Researcher: How does a binder grip a site on the ribonuclease VapC that combines a positively charged loop, exposed backbone groups and a partly nonpolar helix bearing an aspartate?

The target is: MFLLDTNVISEPKRVRPDAGVIAWLADQLLSDLHLSVITVGELRRGIVRLEPGRRRNDLDYWLSDLLLRYGERILPVDLEVTERWAALAESARKLGRISEMTDELIAATAHVHGLTLVTRNIRHFEHSGCRLLSPWSE

The starting minibinder is: RRLTRAERRPLLRRLAERAVPRQIERAEAAGISVEPGVYPPGNVFDLLREEVRATPYGPELMEYL

Backbone model:
Amino acid sequence: MFLLDTNVISEPKRVRPDAGVIAWLADQLLSDLHLSVITVGELRRGIVRLEPGRRRNDLDYWLSDLLLRYGERILPVDLEVTERWAALAESARKLGRISEMTDELIAATAHVHGLTLVTRNIRHFEHSGCRLLSPWSE
Amino acid sequence: RRLTRAERRPLLRRLAERAVPRQIERAEAAGISVEPGVYPPGNVFDLLREEVRATPYGPELMEYL
Repeated sequence: MFLLDTNVISEPKRVRPDAGVIAWLADQLLSDLHLSVITVGELRRGIVRLEPGRRRNDLDYWLSDLLLRYGERILPVDLEVTERWAALAESARKLGRISEMTDELIAATAHVHGLTLVTRNIRHFEHSGCRLLSPWSE
Repeated sequence: RRLTRAERRPLLRRLAERAVPRQIERAEAAGISVEPGVYPPGNVFDLLREEVRATPYGPELMEYL
């Protein structure tokens, strides 16, 4: 059971996607894949920054379809996640690590739900206590 | 017989390696720069599905796509 970070879910939309990541995604059951609401917000923010036009409309359509397909597997930032985030954020601060709140909330979501966090950058999360996987390491 | 996971993953990787150049070509035909963060028309999975359908394993692999 997996939580996909923003770079993983968006890889198929890149001009030059990594073939290993595409193969990994293609080999997964959709029911095993989860997203954080934080990732949805990041994707939406990237779309709203674009000028109106065909490319923005394509991405709007893609995001709408993604929301429909994932449904309840889009996980909220609720009380349990925020309490877990507080512990993760303090731990990162004590280790002197510069960490974005969005990354910390994604890691907290994975931890609360017992999900493996799938990410391009394992080093960003290696102190989060989460199980980690990078399809780019193939 | 059905493919194991160990057989399926390398095959999907090889098919994805065939789809990626087509994604780049499609972006260039649309006048989109080949730069990090630039999104071409469509999704590489459309191209991957085409590659999968052209193999003897098409029906089985389409269960995952």

Modeller: The structures and binding effects here are all predictions, not measurements. The binder's first helix runs from target Asp27 to Val15, while its long loop and the start of its second helix meet target Pro12 through Val15.

Researcher: What does Tyr64Phe do in the binder's third helix?

Modeller: The calculation is indifferent, so Tyr64 stays. Either ring rests against target Leu29, suggesting that the hydroxyl adds little.

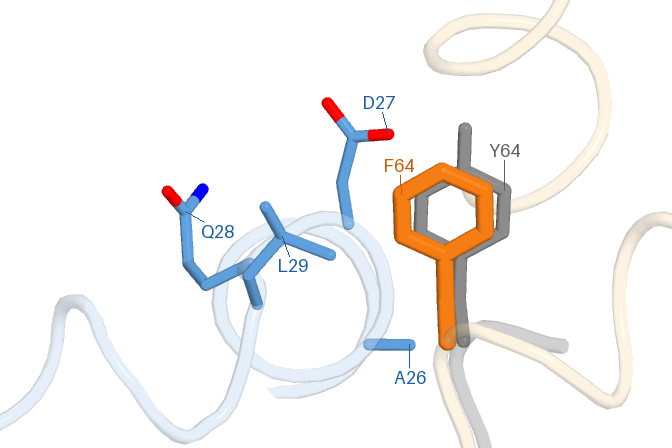
Tyr64Phe near target Gln28 and Leu29, with the old side chain gray, the new orange and target residues blue. Throughout, dashed lines are the polar contacts of just the one model drawn; the description keeps to bonds found in a majority of the models.

Researcher: And Val38Ala with Asn43Ile, in the loop?

Modeller: Predicted binding is about the same, and neither is kept. Binder position 38 remains peripheral, while Ile43 gives up asparagine's contacts with target Pro12 and Lys13, which appear dispensable here.

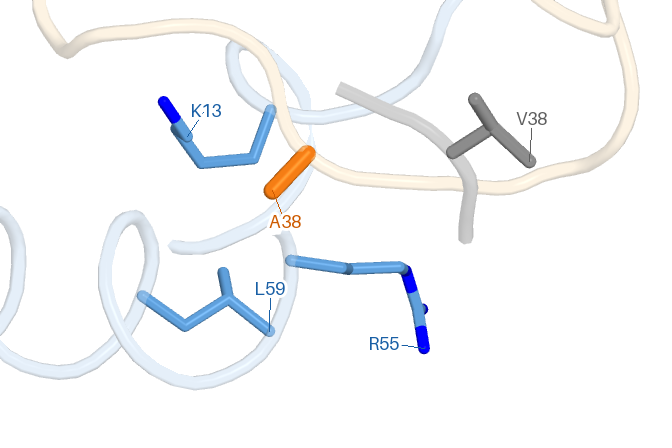
Val38Ala near target Lys13 and Arg55, with the old binder overlaid on the new pose.

Researcher: What about Gln23Arg in the first helix with Gly42Asp in the loop?

Modeller: The model has no clear preference, so the working design stands. Arginine keeps glutamine's hydrogen bond to the target's Arg14 backbone and reaches that of Pro12, but leaves Val15 and Pro17. Binder Asp42 loses glycine's backbone bond to target Lys13. Gains and losses may cancel.

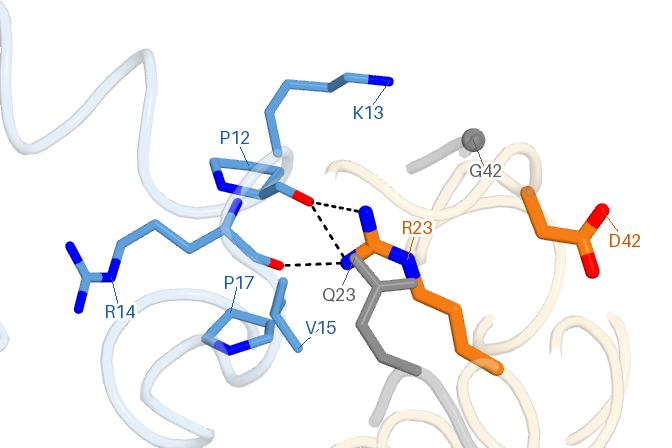
Gln23Arg and Gly42Asp beside target Pro12, Lys13 and Arg14.

Researcher: How does Val38Thr with Leu65Met fare?

Modeller: This candidate is favored by the calculation and becomes the working design. Thr38 skims target Lys13 and Arg14 as well as Val15 and Arg55, while the binder's terminal methionine meets target Ala26 as leucine did. A hydroxyl may suit the polar surroundings, but neither change can be credited alone.

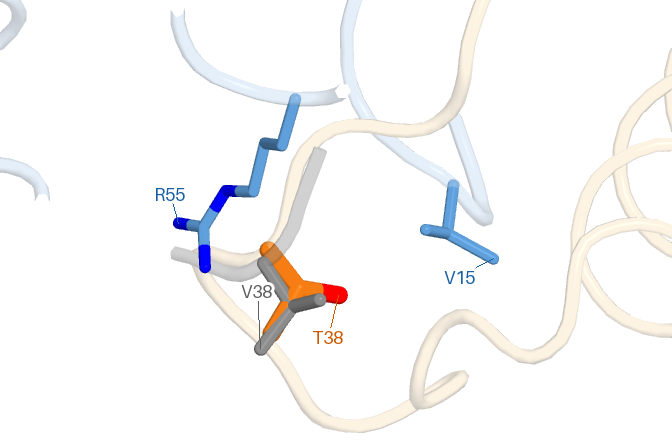
Val38Thr near target Val15 and Arg55.

Researcher: What happens with Gln23Phe?

Modeller: It is strongly disfavored and dropped. The ring touches target Pro17 but loses Val15 and the hydrogen bond to the Arg14 backbone. Since arginine is tolerated here, the position probably needs a hydrogen-bond donor.

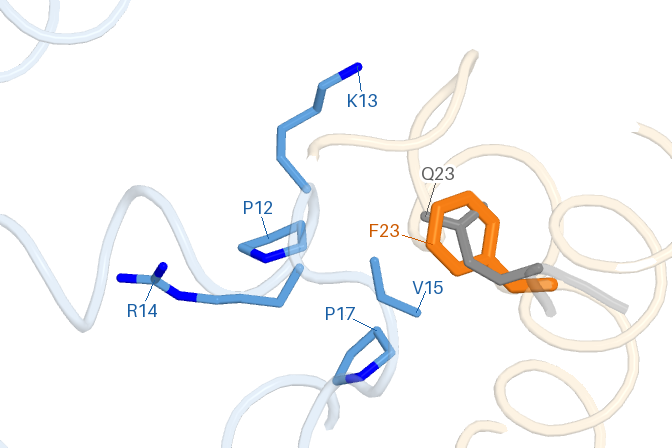
Gln23Phe beside target Arg14, Val15 and Pro17.

Researcher: And Val44Tyr, in the second helix, with Tyr64His?

Modeller: By the model, this candidate is far less likely to bind, and it is discarded. Val44 nestles among target Pro12, Pro17 and Ile22, and binder Tyr64 meets target Asp27 and Leu29. The altered binder cannot be placed reliably, so crowding by the new tyrosine is only a guess.

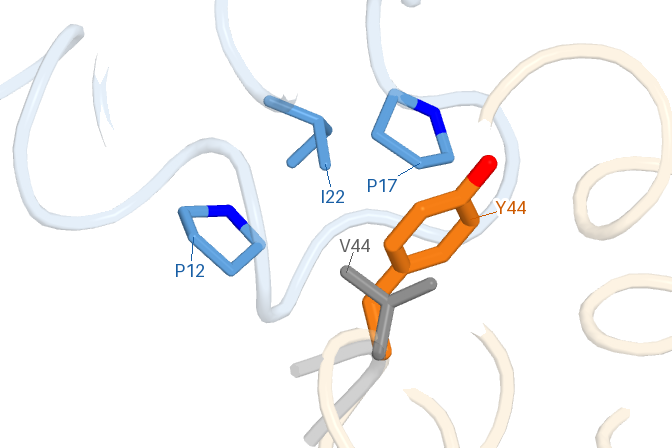
Val44Tyr with target Pro12, Pro17 and Ile22.

Researcher: What about Val44Met with Gly37Trp in the loop?

Modeller: The calculation disfavors the pair, so neither stays. Methionine preserves valine's contacts, but tryptophan finds no steady partner where glycine grazed target Arg14. Other binder residues lose touch with target Lys13, Ile22 and Leu29, perhaps displaced by the added bulk.

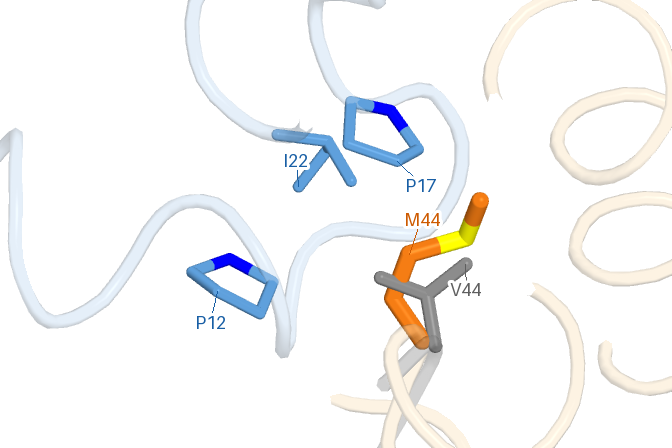
Val44Met among target Pro12, Pro17 and Ile22.

Researcher: How do the helix changes Arg8Tyr and Arg49Gln compare?

Modeller: They make binding less likely in the model and are set aside. Tyrosine touches and hydrogen-bonds to target Asp27 but cannot reproduce arginine's salt bridge. That loss is the likelier cause, since binder position 49 has no steady target contact either way.

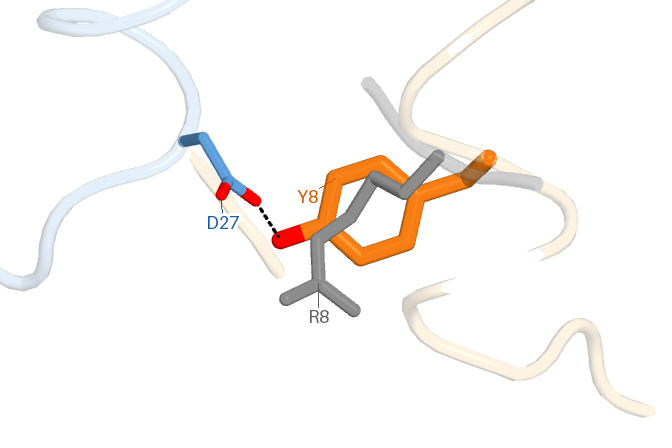
Arg8Tyr beside target Asp27.

Researcher: And Arg8Glu alone?

Modeller: It is disfavored, and Arg8 stays. The salt bridge gives way to a negative charge near target Asp27. Despite a new backbone hydrogen bond from binder Val34 to target Arg16, the charge mismatch appears to dominate.

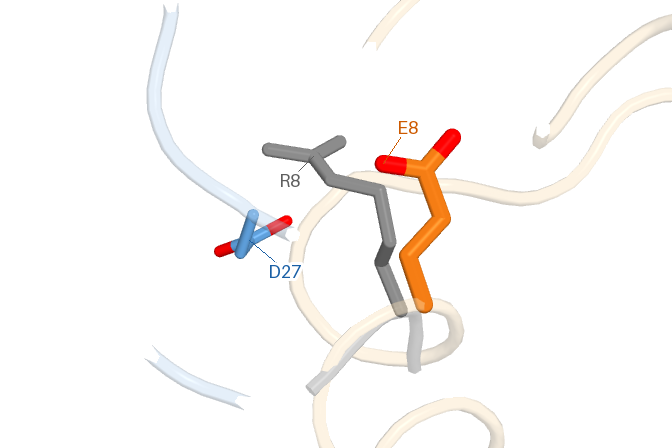
Arg8Glu beside target Asp27.

Researcher: What comes of Val34Thr in the loop with Phe45Met in the second helix?

Modeller: The model finds this candidate more likely to bind, and both changes carry forward. Thr34 loses valine's contact with target Val15. Methionine retains the ring's contacts with target Pro12 and Ala26, but not Ile22 and Leu25. These losses do not explain the gain.

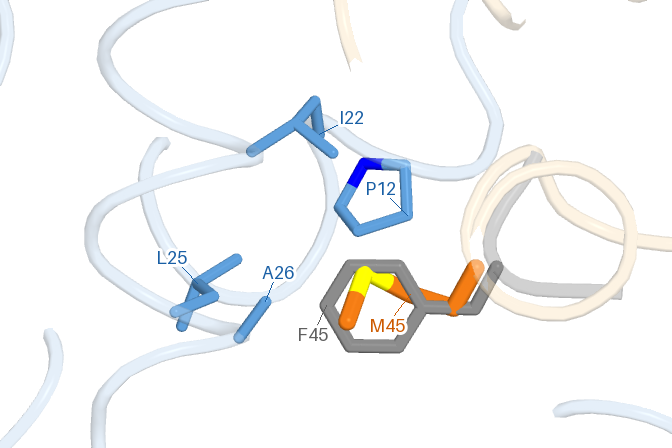
Phe45Met with target Pro12, Ile22, Leu25 and Ala26.

Researcher: What about the loop changes Pro41Trp and Asn43Asp?

Modeller: The prediction hardly moves, so neither is adopted. Where proline grazed target Lys13 and Asp58, tryptophan forms a backbone hydrogen bond with Lys13 and leans on Arg55. Binder position 43 still touches target Lys13. Added contacts evidently need not bring an advantage.

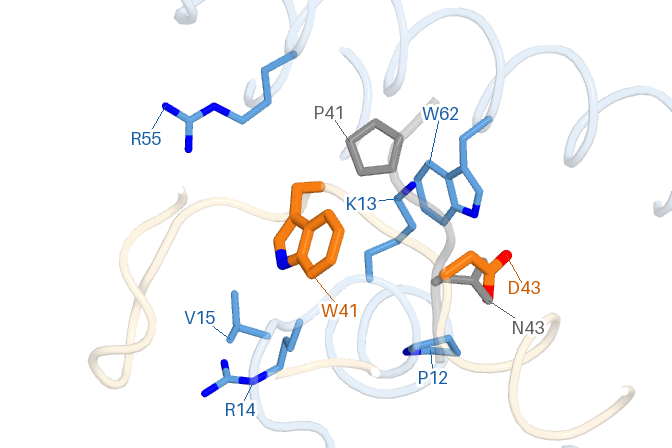
Pro41Trp and Asn43Asp near target Lys13 and Arg55, with the old binder overlaid on the new pose.

Researcher: And Pro41Lys with Leu48Phe in the second helix?

Modeller: That pair is disfavored and left behind. Lysine firms up a faint contact with target Asp58, as phenylalanine does with Ile22 and Ala26. However, binder Arg9 loses its packing against target Ala23, Trp24 and Asp27, which may outweigh those gains.

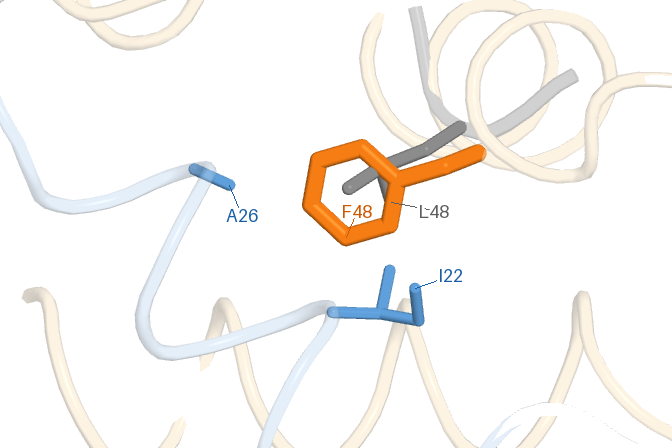
Leu48Phe beside target Ile22 and Ala26.

Researcher: What does Pro40Ala do in the loop?

Modeller: It is strongly favored by the calculation and joins the working design. Proline by now only brushes target Asp58, whereas alanine pairs its backbone with that of target Lys13 and touches Val15. Binder Gly37 also gains a backbone bond to target Arg14, and binder Thr38 settles against target Val15. Removing proline's ring frees a backbone NH and probably lets the loops fit together.

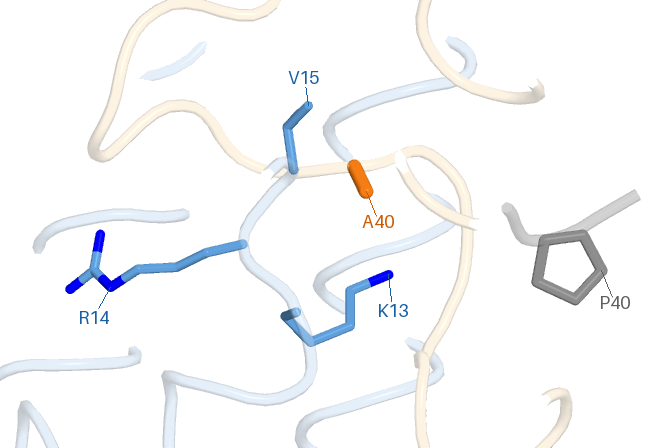
Pro40Ala beside target Lys13, Arg14 and Val15, with the old binder overlaid on the new pose.

Researcher: How does the loop change Tyr39Phe fare with Val44Tyr?

Modeller: Binding becomes far less likely by the model, so both are dropped. Phe39 adds target Ser10 and Arg14 to its Lys13 and Leu59 contacts, and binder Tyr44 keeps valine's partners. Yet the first helix loses packing against target Pro17, Gly20 and Asp27. Bulk at position 44 is a plausible cause, though not isolated.

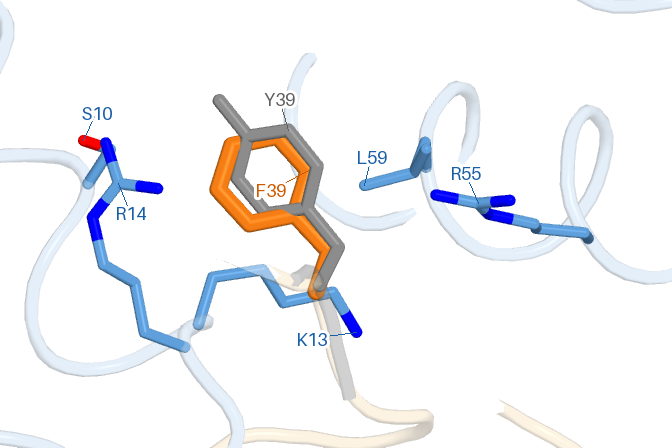
Tyr39Phe among target Ser10, Lys13, Arg14 and Leu59.

Researcher: And Gly42Lys?

Modeller: The calculation strongly disfavors it, and glycine stays. Both residues only graze target Pro12 and Lys13. The loop gains contacts elsewhere, but binder Gln23, Ile24 and Ala27 all lose target Val15. Lysine may reshape the loop or sit poorly near the target's positive charges.

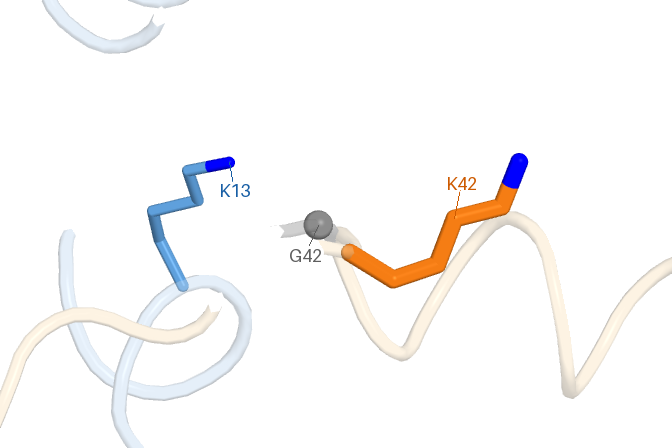
Gly42Lys near target Lys13.

Researcher: What about Thr34Asp with Tyr39Phe?

Modeller: They come out about level in the model and are not kept. In the working design, Thr34 now touches target Val15 and hydrogen-bonds to Arg16. Aspartate trades that bonding for salt bridges with target Arg14 and Arg16, perhaps offset by the first helix's reduced contact with Val15. Phe39 retains target Lys13 and Leu59.

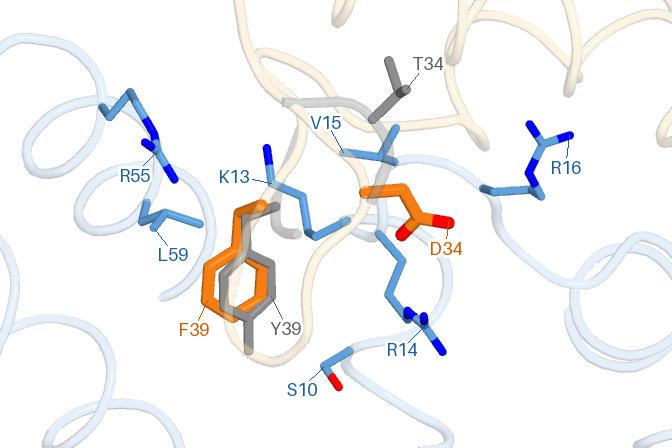
Thr34Asp and Tyr39Phe with target Lys13, Arg14, Arg16 and Leu59.

Researcher: What follows from Ser33Phe in the loop?

Modeller: This candidate is disfavored, so serine remains. Serine skims target Val15, whereas phenylalanine has no steady partner, and binder Thr34 loses its own contact with that valine. An unburied ring may unsettle the loop.

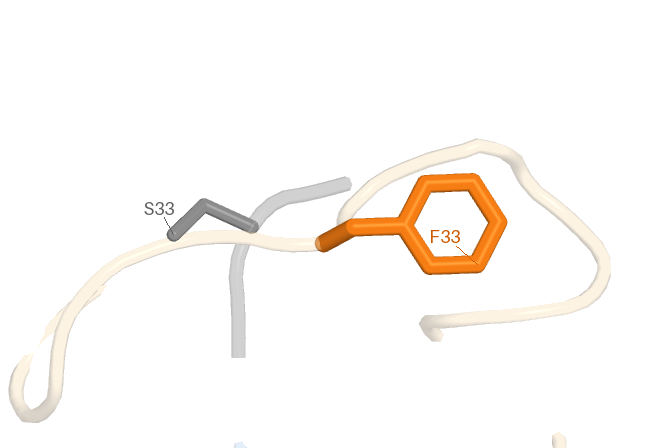
Ser33Phe, with no target residue close enough to draw.

Researcher: And Val44Pro?

Modeller: The model makes it far less likely to bind, and valine stays. Proline touches target Pro12 and Lys13 but leaves Pro17 and Ile22. Having no backbone NH, it also loses the hydrogen bond to target Pro12, probably a major part of the penalty.

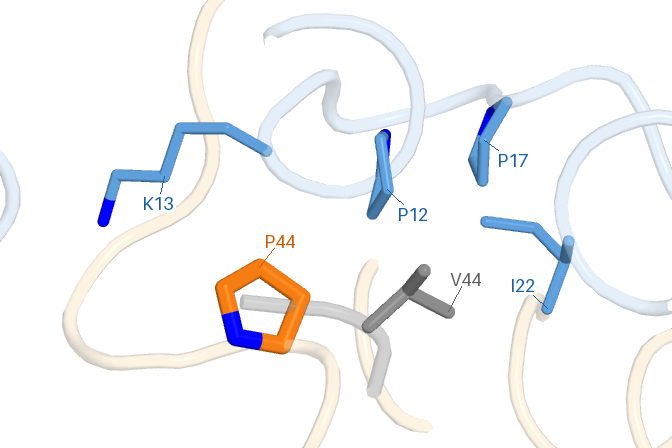
Val44Pro with target Pro12, Lys13, Pro17 and Ile22.

Researcher: How about Gly42Tyr with Met45Val?

Modeller: The pair is strongly disfavored and discarded. Tyrosine, like glycine, hardly reaches target Pro12 and Lys13. The shorter valine keeps target Pro12 but loses Ala26, and binder Gln23 loses its bond to the target's Pro12 backbone. Either change could be responsible.

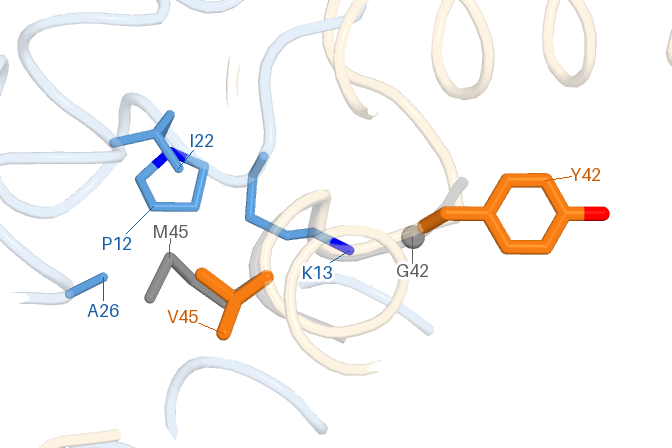
Gly42Tyr and Met45Val with target Pro12, Lys13 and Ala26.

Researcher: Which design comes out best overall?

Modeller: The one carrying Val34Thr, Val38Thr, Pro40Ala, Phe45Met and Leu65Met. It is strongly favored over the start, and its interface is predicted with confidence.

Its sequence is: RRLTRAERRPLLRRLAERAVPRQIERAEAAGISTEPGTYAPGNVMDLLREEVRATPYGPELMEYM

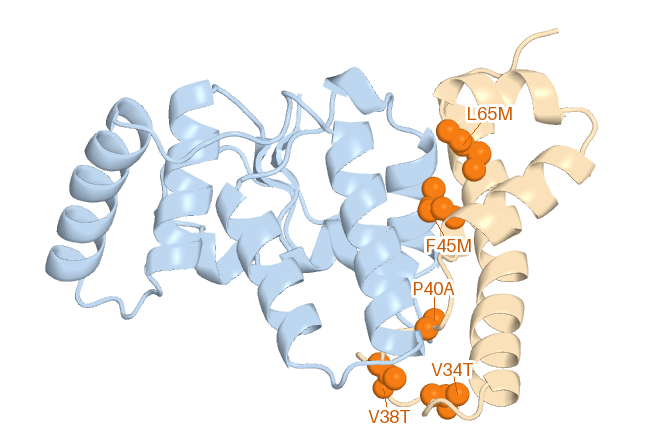
The final complex, with the target pale blue, the binder pale orange and side chains that differ from the start as orange spheres.

Researcher: So what does this target want from a binder?

Modeller: The predictions favor a binder loop that hydrogen-bonds along target Lys13 through Arg16, with alanine rather than proline at binder position 40. They favor a compact nonpolar residue with a free backbone NH at 44, facing target Pro12, a side-chain donor at 23 for the target's backbone, and a positive charge at 8, alongside binder Arg9, opposite target Asp27. Methionine at 45 spans target Pro12 and Ala26, though its support, like that for Thr34, Thr38 and Met65 in the binder, comes from paired changes.

On the binder, the calculations argue against proline at 44, an acid at 8, phenylalanine at 23 or 33, and lysine at 42. Less certainly, they also disfavor bulky side chains at 42 and 44.